# Mutating a minibinder against a VTC domain protein

The target was a VTC domain protein from Eubacteriales.

Target sequence: MAQIVFKRHEKKYLLTGEQYQRLMLVLNGVMDMDVYGRHTIRNIYLDTPDYELIRTSIEKPVYKEKVRLRCYGGSIDDSSTVFVEIKKKFESVVYKRRVEMSLETARKYLYYGIEPKEEGQILKEVDYTVKRYGLRPMAYISYERTAYTCQMDRELRVTFDQNILGRLGELDLRVEPYGKCLLPQDMVLMEIKITDAMPVWFSRILADFGIFPVSYSKYGTFYGKYIHPMLMAAIEEENGGYSGRTQYEQGGLICA

Starting binder: DEEIKKELEEALEKLIKEAEETQEEIAEVTEKIKEIRKKRKKKKKDDDDDDDEELEELREKRRKLRLKLFVLVRKLFVTLQILLMLMRDLAN

All structures and binding effects here came from computation, not measurement.

## Around target P49 and I235

The first mutant paired R74F with K75I on the binder's second helix, where R74 grazed target P49, Y51 and L168, and K75 rested on P49. It was predicted to diminish binding greatly. No reliable binding mode emerged, perhaps because this patch needs polar partners.

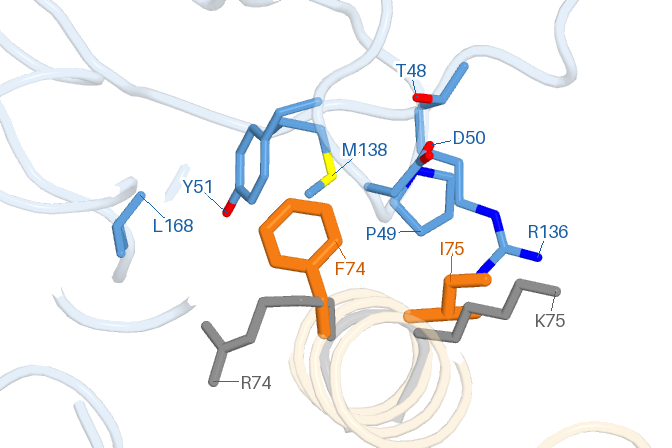
R74F and K75I overlaid on the earlier pose near target P49, Y51 and L168, with old side chains gray, new ones orange and target residues blue. Dashes in these pictures mark polar contacts in a single prediction; the discussion ignores those that don't recur across predictions.

R63K and R66N changed two arginines lying against target I235; R66 also reached target A234, the E236 backbone and E237. Predicted affinity held level, and the starting design remained the current lead. K63 paired with target E236, and N66 hydrogen-bonded to the nearby backbone, plausibly offsetting lost salt bridges to E237.

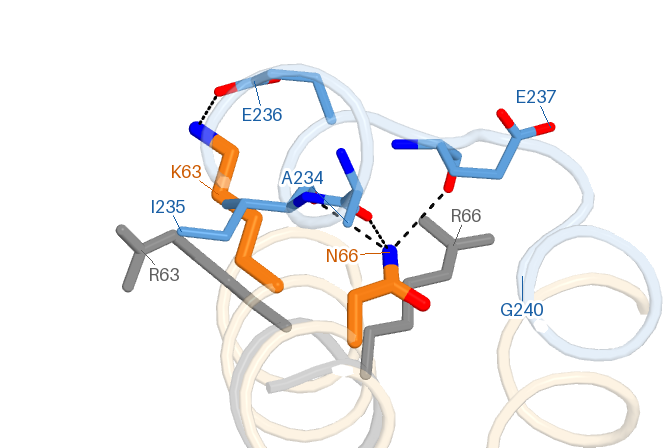
R63K and R66N beside target A234 through E237.

## Around target Y112 and Y51

Next came R59K and M85E. R59 had touched target E237, while M85 lay against target Y111, Y112 and D172. The pair was computed to be strongly unfavorable. No credible complex formed, and I suspect the glutamate, which would put negative charge beside target D172.

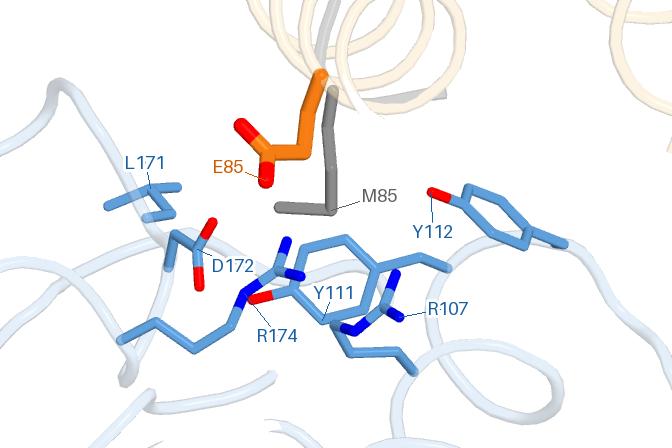
M85E overlaid on the earlier pose near target Y111, Y112 and D172.

F77M and D89Q replaced a ring lying on target L168 and G169 and an aspartate bonded to target R107, R174 and Y112. Predicted affinity was much lower. The binder could not be placed reliably; losing the charge that complemented those arginines was a likely contributor.

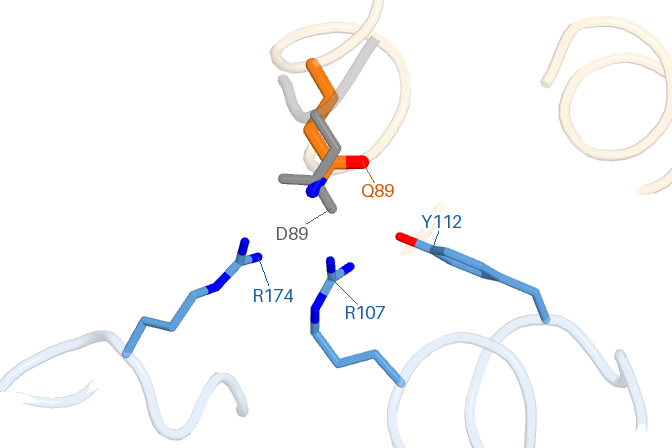
D89Q overlaid on the earlier pose near target R107, Y112 and R174.

Another mutant combined F70Y, R74H, R88Q and D89Q. F70 had nestled against target Y51, M230 and L231, R74 had skimmed the P49 patch, and R88 and D89 had paired with target D172 and R107/R174, respectively. This was predicted to destabilize the complex severely. With no dependable structure, the cause stayed open, although D89 was again neutralized.

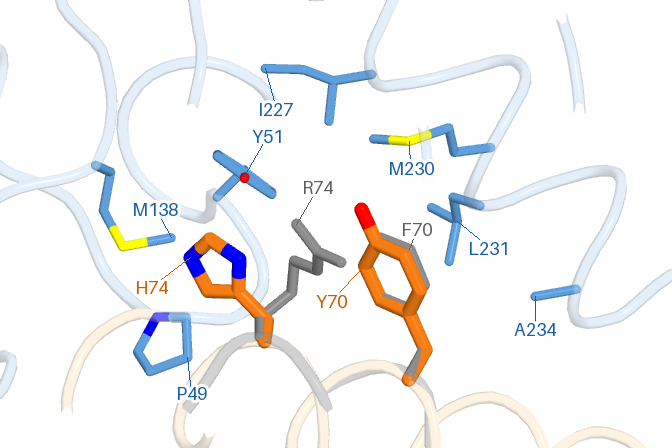
F70Y and R74H overlaid on the earlier pose near target Y51, M230 and L231.

I4V trimmed a first-helix residue touching target Y112 and I114, while K75R exchanged the lysine on target P49. The computed effect was neutral, and neither was kept. Both new residues retained the old contacts, as their similar chemistry would suggest.

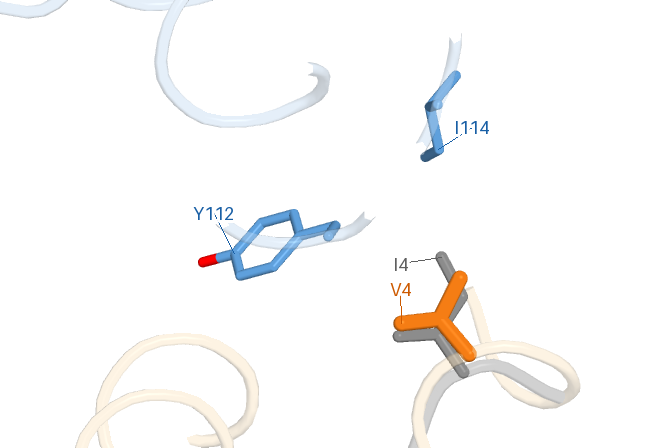
I4V beside target Y112 and I114.

## Target R136 and the helix bearing L231

E7R and K75E reversed two charges. E7 had no lasting target contact, and K75 leaned on target P49. The mutant was predicted to boost binding and became the current lead. R7 hydrogen-bonded to the target Y112 backbone, while E75 kept P49 and added a salt bridge to target R136. An acid probably suited that arginine better, though either mutation could have supplied the gain.

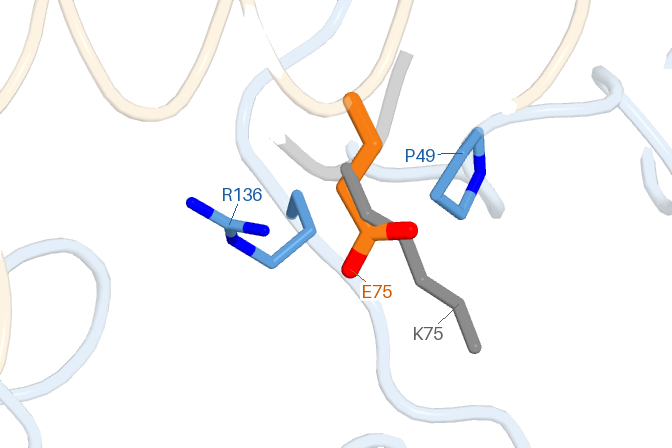
K75E beside target P49 and R136.

R63Y, L69V, F70Y and R88M followed. In the current lead, R63 touched target I235 and F70 touched target M230, L231 and A234; L69 and R88 had no persistent partners. Predicted affinity was lower. The tyrosines kept those contacts, but the binder shifted, and its R59 and R62 let go of target E237. A hydroxyl at position 70 may fit that hydrophobic patch poorly.

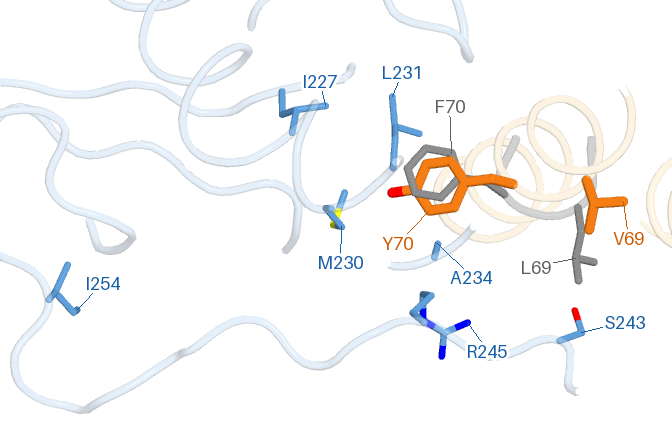
F70Y and L69V with target I227, M230, L231 and A234.

A19I altered a position without a regular target partner, and L67F enlarged a leucine touching target L231. Predicted binding scarcely moved, so the current lead stood. I19 remained unengaged and F67 additionally reached target D50, perhaps balancing the E237 contacts that binder R59 and R62 lost as the pose shifted.

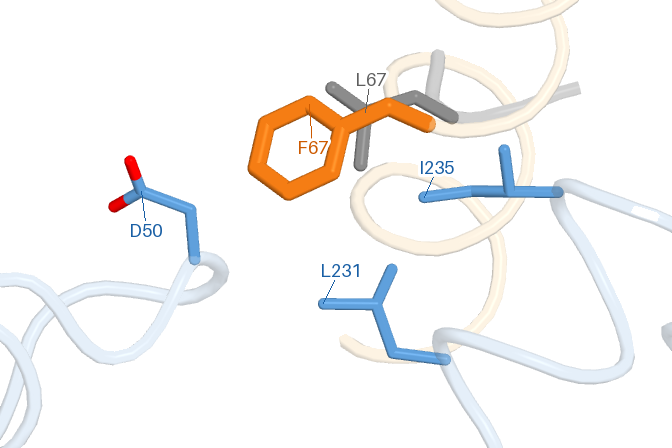
L67F beside target D50, L231 and I235.

## Target arginines and neighboring surfaces

R7K and D89L changed the arginine bonded to the target Y112 backbone and the aspartate held by target R107, R174 and Y112. Together they were computed to be highly unfavorable. No convincing pose remained, again suggesting that the target arginines need an acidic partner.

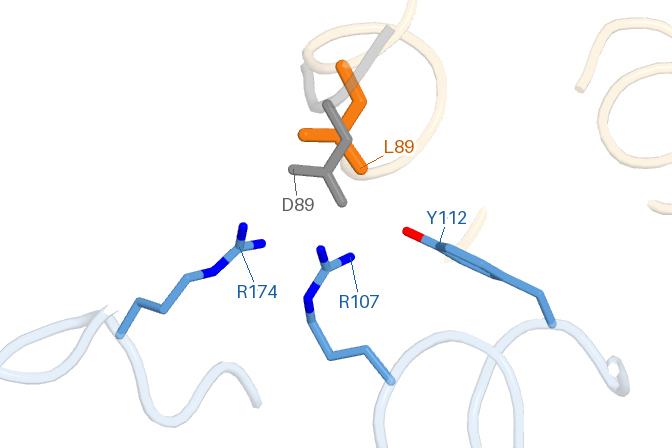
D89L overlaid on the earlier pose near target R107, Y112 and R174.

R59K, R74N, E75K and T79D came together. R59 had touched target E237, R74 had hydrogen-bonded to target Y51, and both E75 and T79 had engaged target R136. Predicted affinity was essentially unchanged, and the mutant was set aside. K59 disengaged, N74 bonded to the target P49 backbone, and K75 lay against P49 and R136. D79 now formed the salt bridge to R136, so the acid could apparently move one helical turn.

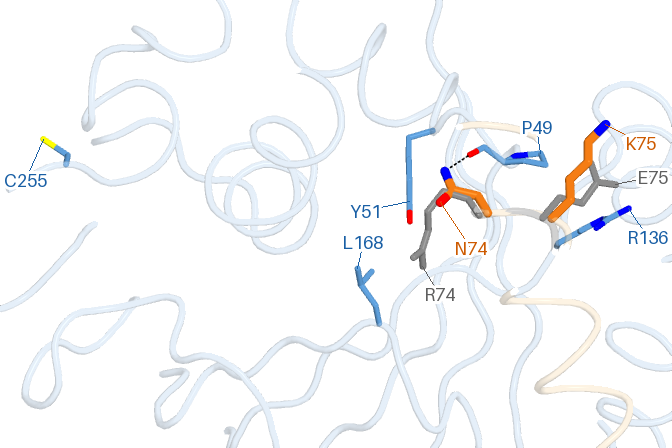
R74N and E75K beside target P49, Y51 and R136.

The next mutant carried R59Q, F70H, E75Q and L86W, at positions contacting target E237, the M230/L231/A234 patch, P49/R136 and Y112, respectively. It was predicted to diminish binding sharply. W86 kept its contacts, but Q59 had no steady partner, H70 held only target A234, and Q75 lacked the salt bridge. Poorer hydrophobic coverage and lost charge pairing probably both mattered.

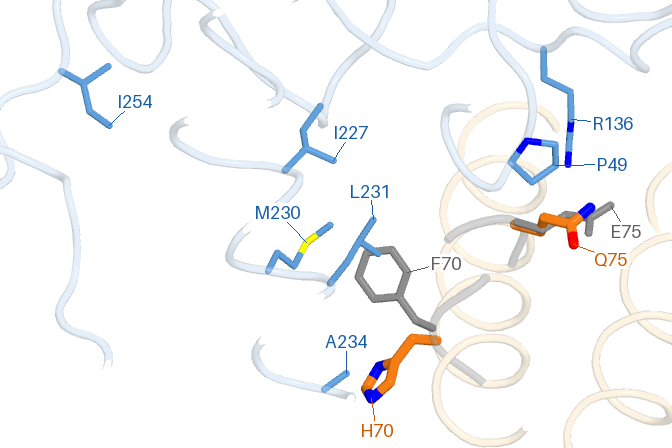
F70H and E75Q with target P49, R136, M230, L231 and A234.

## From target D50 to Y111 and the E170 loop

R66K, L67F, V71T and I82Y spanned much of the second helix. R66 had lain against target A234, I235 and Y248, L67 against target L231, V71 against target P49 and D50, and I82 against target Y111 and Y112. The set was predicted to stabilize the complex and became the current lead.

K66 bonded to the target E236 backbone, F67 added target D50, and T71 kept its neighbors. Y82 stretched across target Y111, R136 and P137, hydrogen-bonding to the P137 backbone. A ring with a polar tip is an attractive explanation, but I82Y was never tested alone.

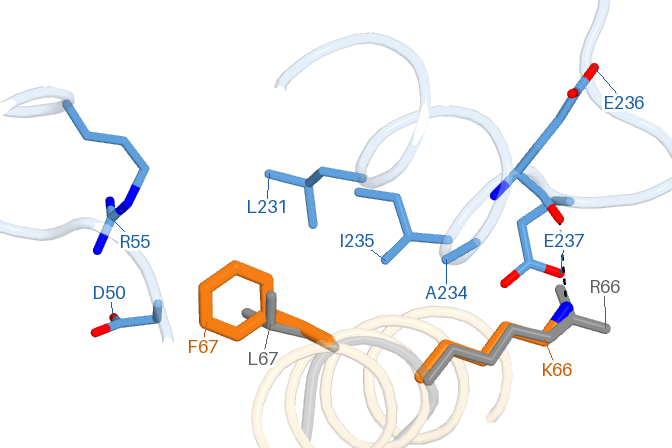
R66K and L67F beside target D50, L231, A234, I235 and E236.

K66W, R74Y, Q81Y and M85W introduced aromatics. K66 had contacted target A234 through E236, R74 and Q81 had bonded to target Y51 and the E170 backbone, respectively, and M85 had sat among target R107, Y111, Y112 and D172. Predicted affinity fell steeply. No trustworthy arrangement was found, possibly because the rings crowded the interface.

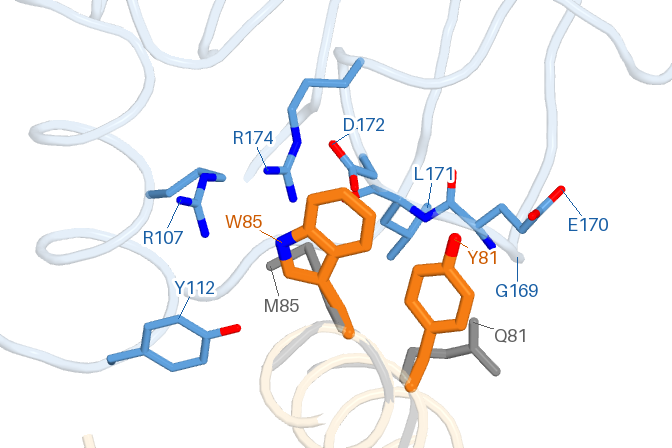
M85W and Q81Y overlaid on the earlier pose near target R107, Y112, E170 and D172.

I4F, R62G, Y82Q and M85V changed residues that met target Y112/I114, E237, Y111/R136/P137 and the Y111/Y112/D172 patch, respectively. The combination was predicted to destabilize the complex greatly. Its geometry was uncertain, but smaller residues at 82 and 85 may have left gaps, and glycine can weaken a helix.

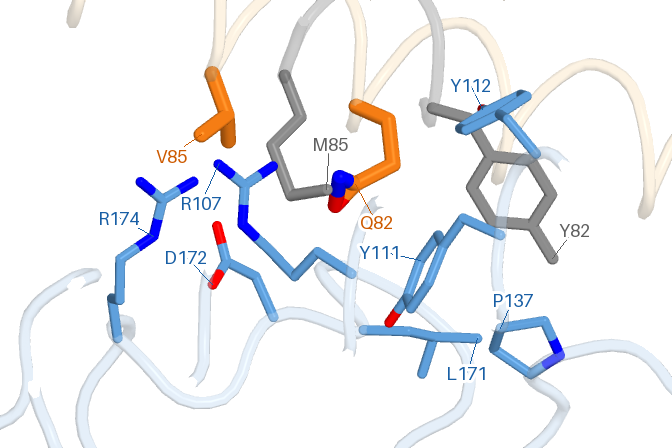
Y82Q and M85V with target Y111, Y112, P137 and D172.

R62S, F67Y, F77Y and Q81R altered the partners of target E237, D50/L231, L168/G169 and the E170 backbone, respectively. This mutant was computed to be very unfavorable. The binder shifted: S62 had no lasting contact, Y67 bonded to target D50 but left L231, Y77 only brushed target L168, and R81 turned to target P137 and L171. The added hydroxyls may have disrupted packing that suited phenylalanine.

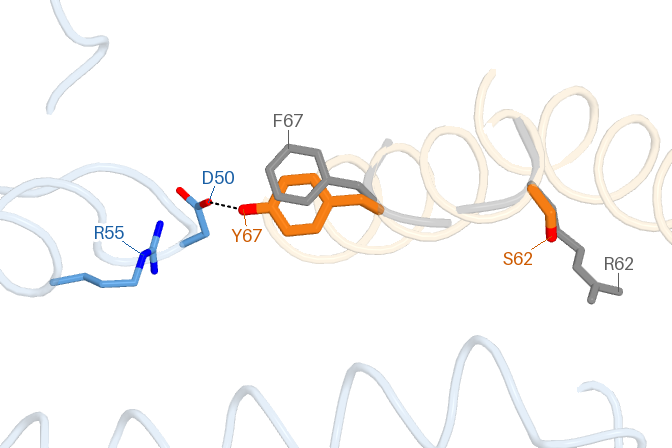
F67Y and R62S with target D50 and R55, the old binder overlaid on the new pose.

## The whole interface

The best design carried E7R, R66K, L67F, V71T, K75E and I82Y. Its predicted affinity was higher than the starting binder's, and its interface was modelled with confidence.

Final binder: DEEIKKRLEEALEKLIKEAEETQEEIAEVTEKIKEIRKKRKKKKKDDDDDDDEELEELREKRRKLKFKLFTLVRELFVTLQYLLMLMRDLAN

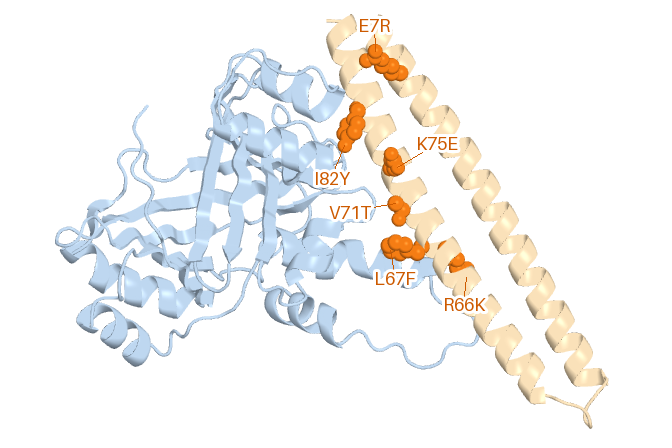
The final complex, with the target pale blue, the binder pale orange and side chains differing from the start as orange spheres.

Because mutations always came in groups, preferences at single positions are inferences. The predictions favored acids facing the target's arginines: binder D89 for R107 and R174, and binder E75, or perhaps D79, for R136. They also favored nonpolar packing, with F70 on target M230 and L231, F77 on target L168 and G169, and flexible M85 against target Y111 and Y112. Binder Q81 and Y82 supplied hydrogen bonds to the target backbone.

Binder positions 4, 63, 66 and 67 accepted some substitutions, and position 74 tolerated arginine or asparagine. The predictions argued against removing the charge at 89, placing a ring at 74, making the rings at 70 or 77 more polar, enlarging Q81, or exchanging M85 for an acidic, bulky or short side chain.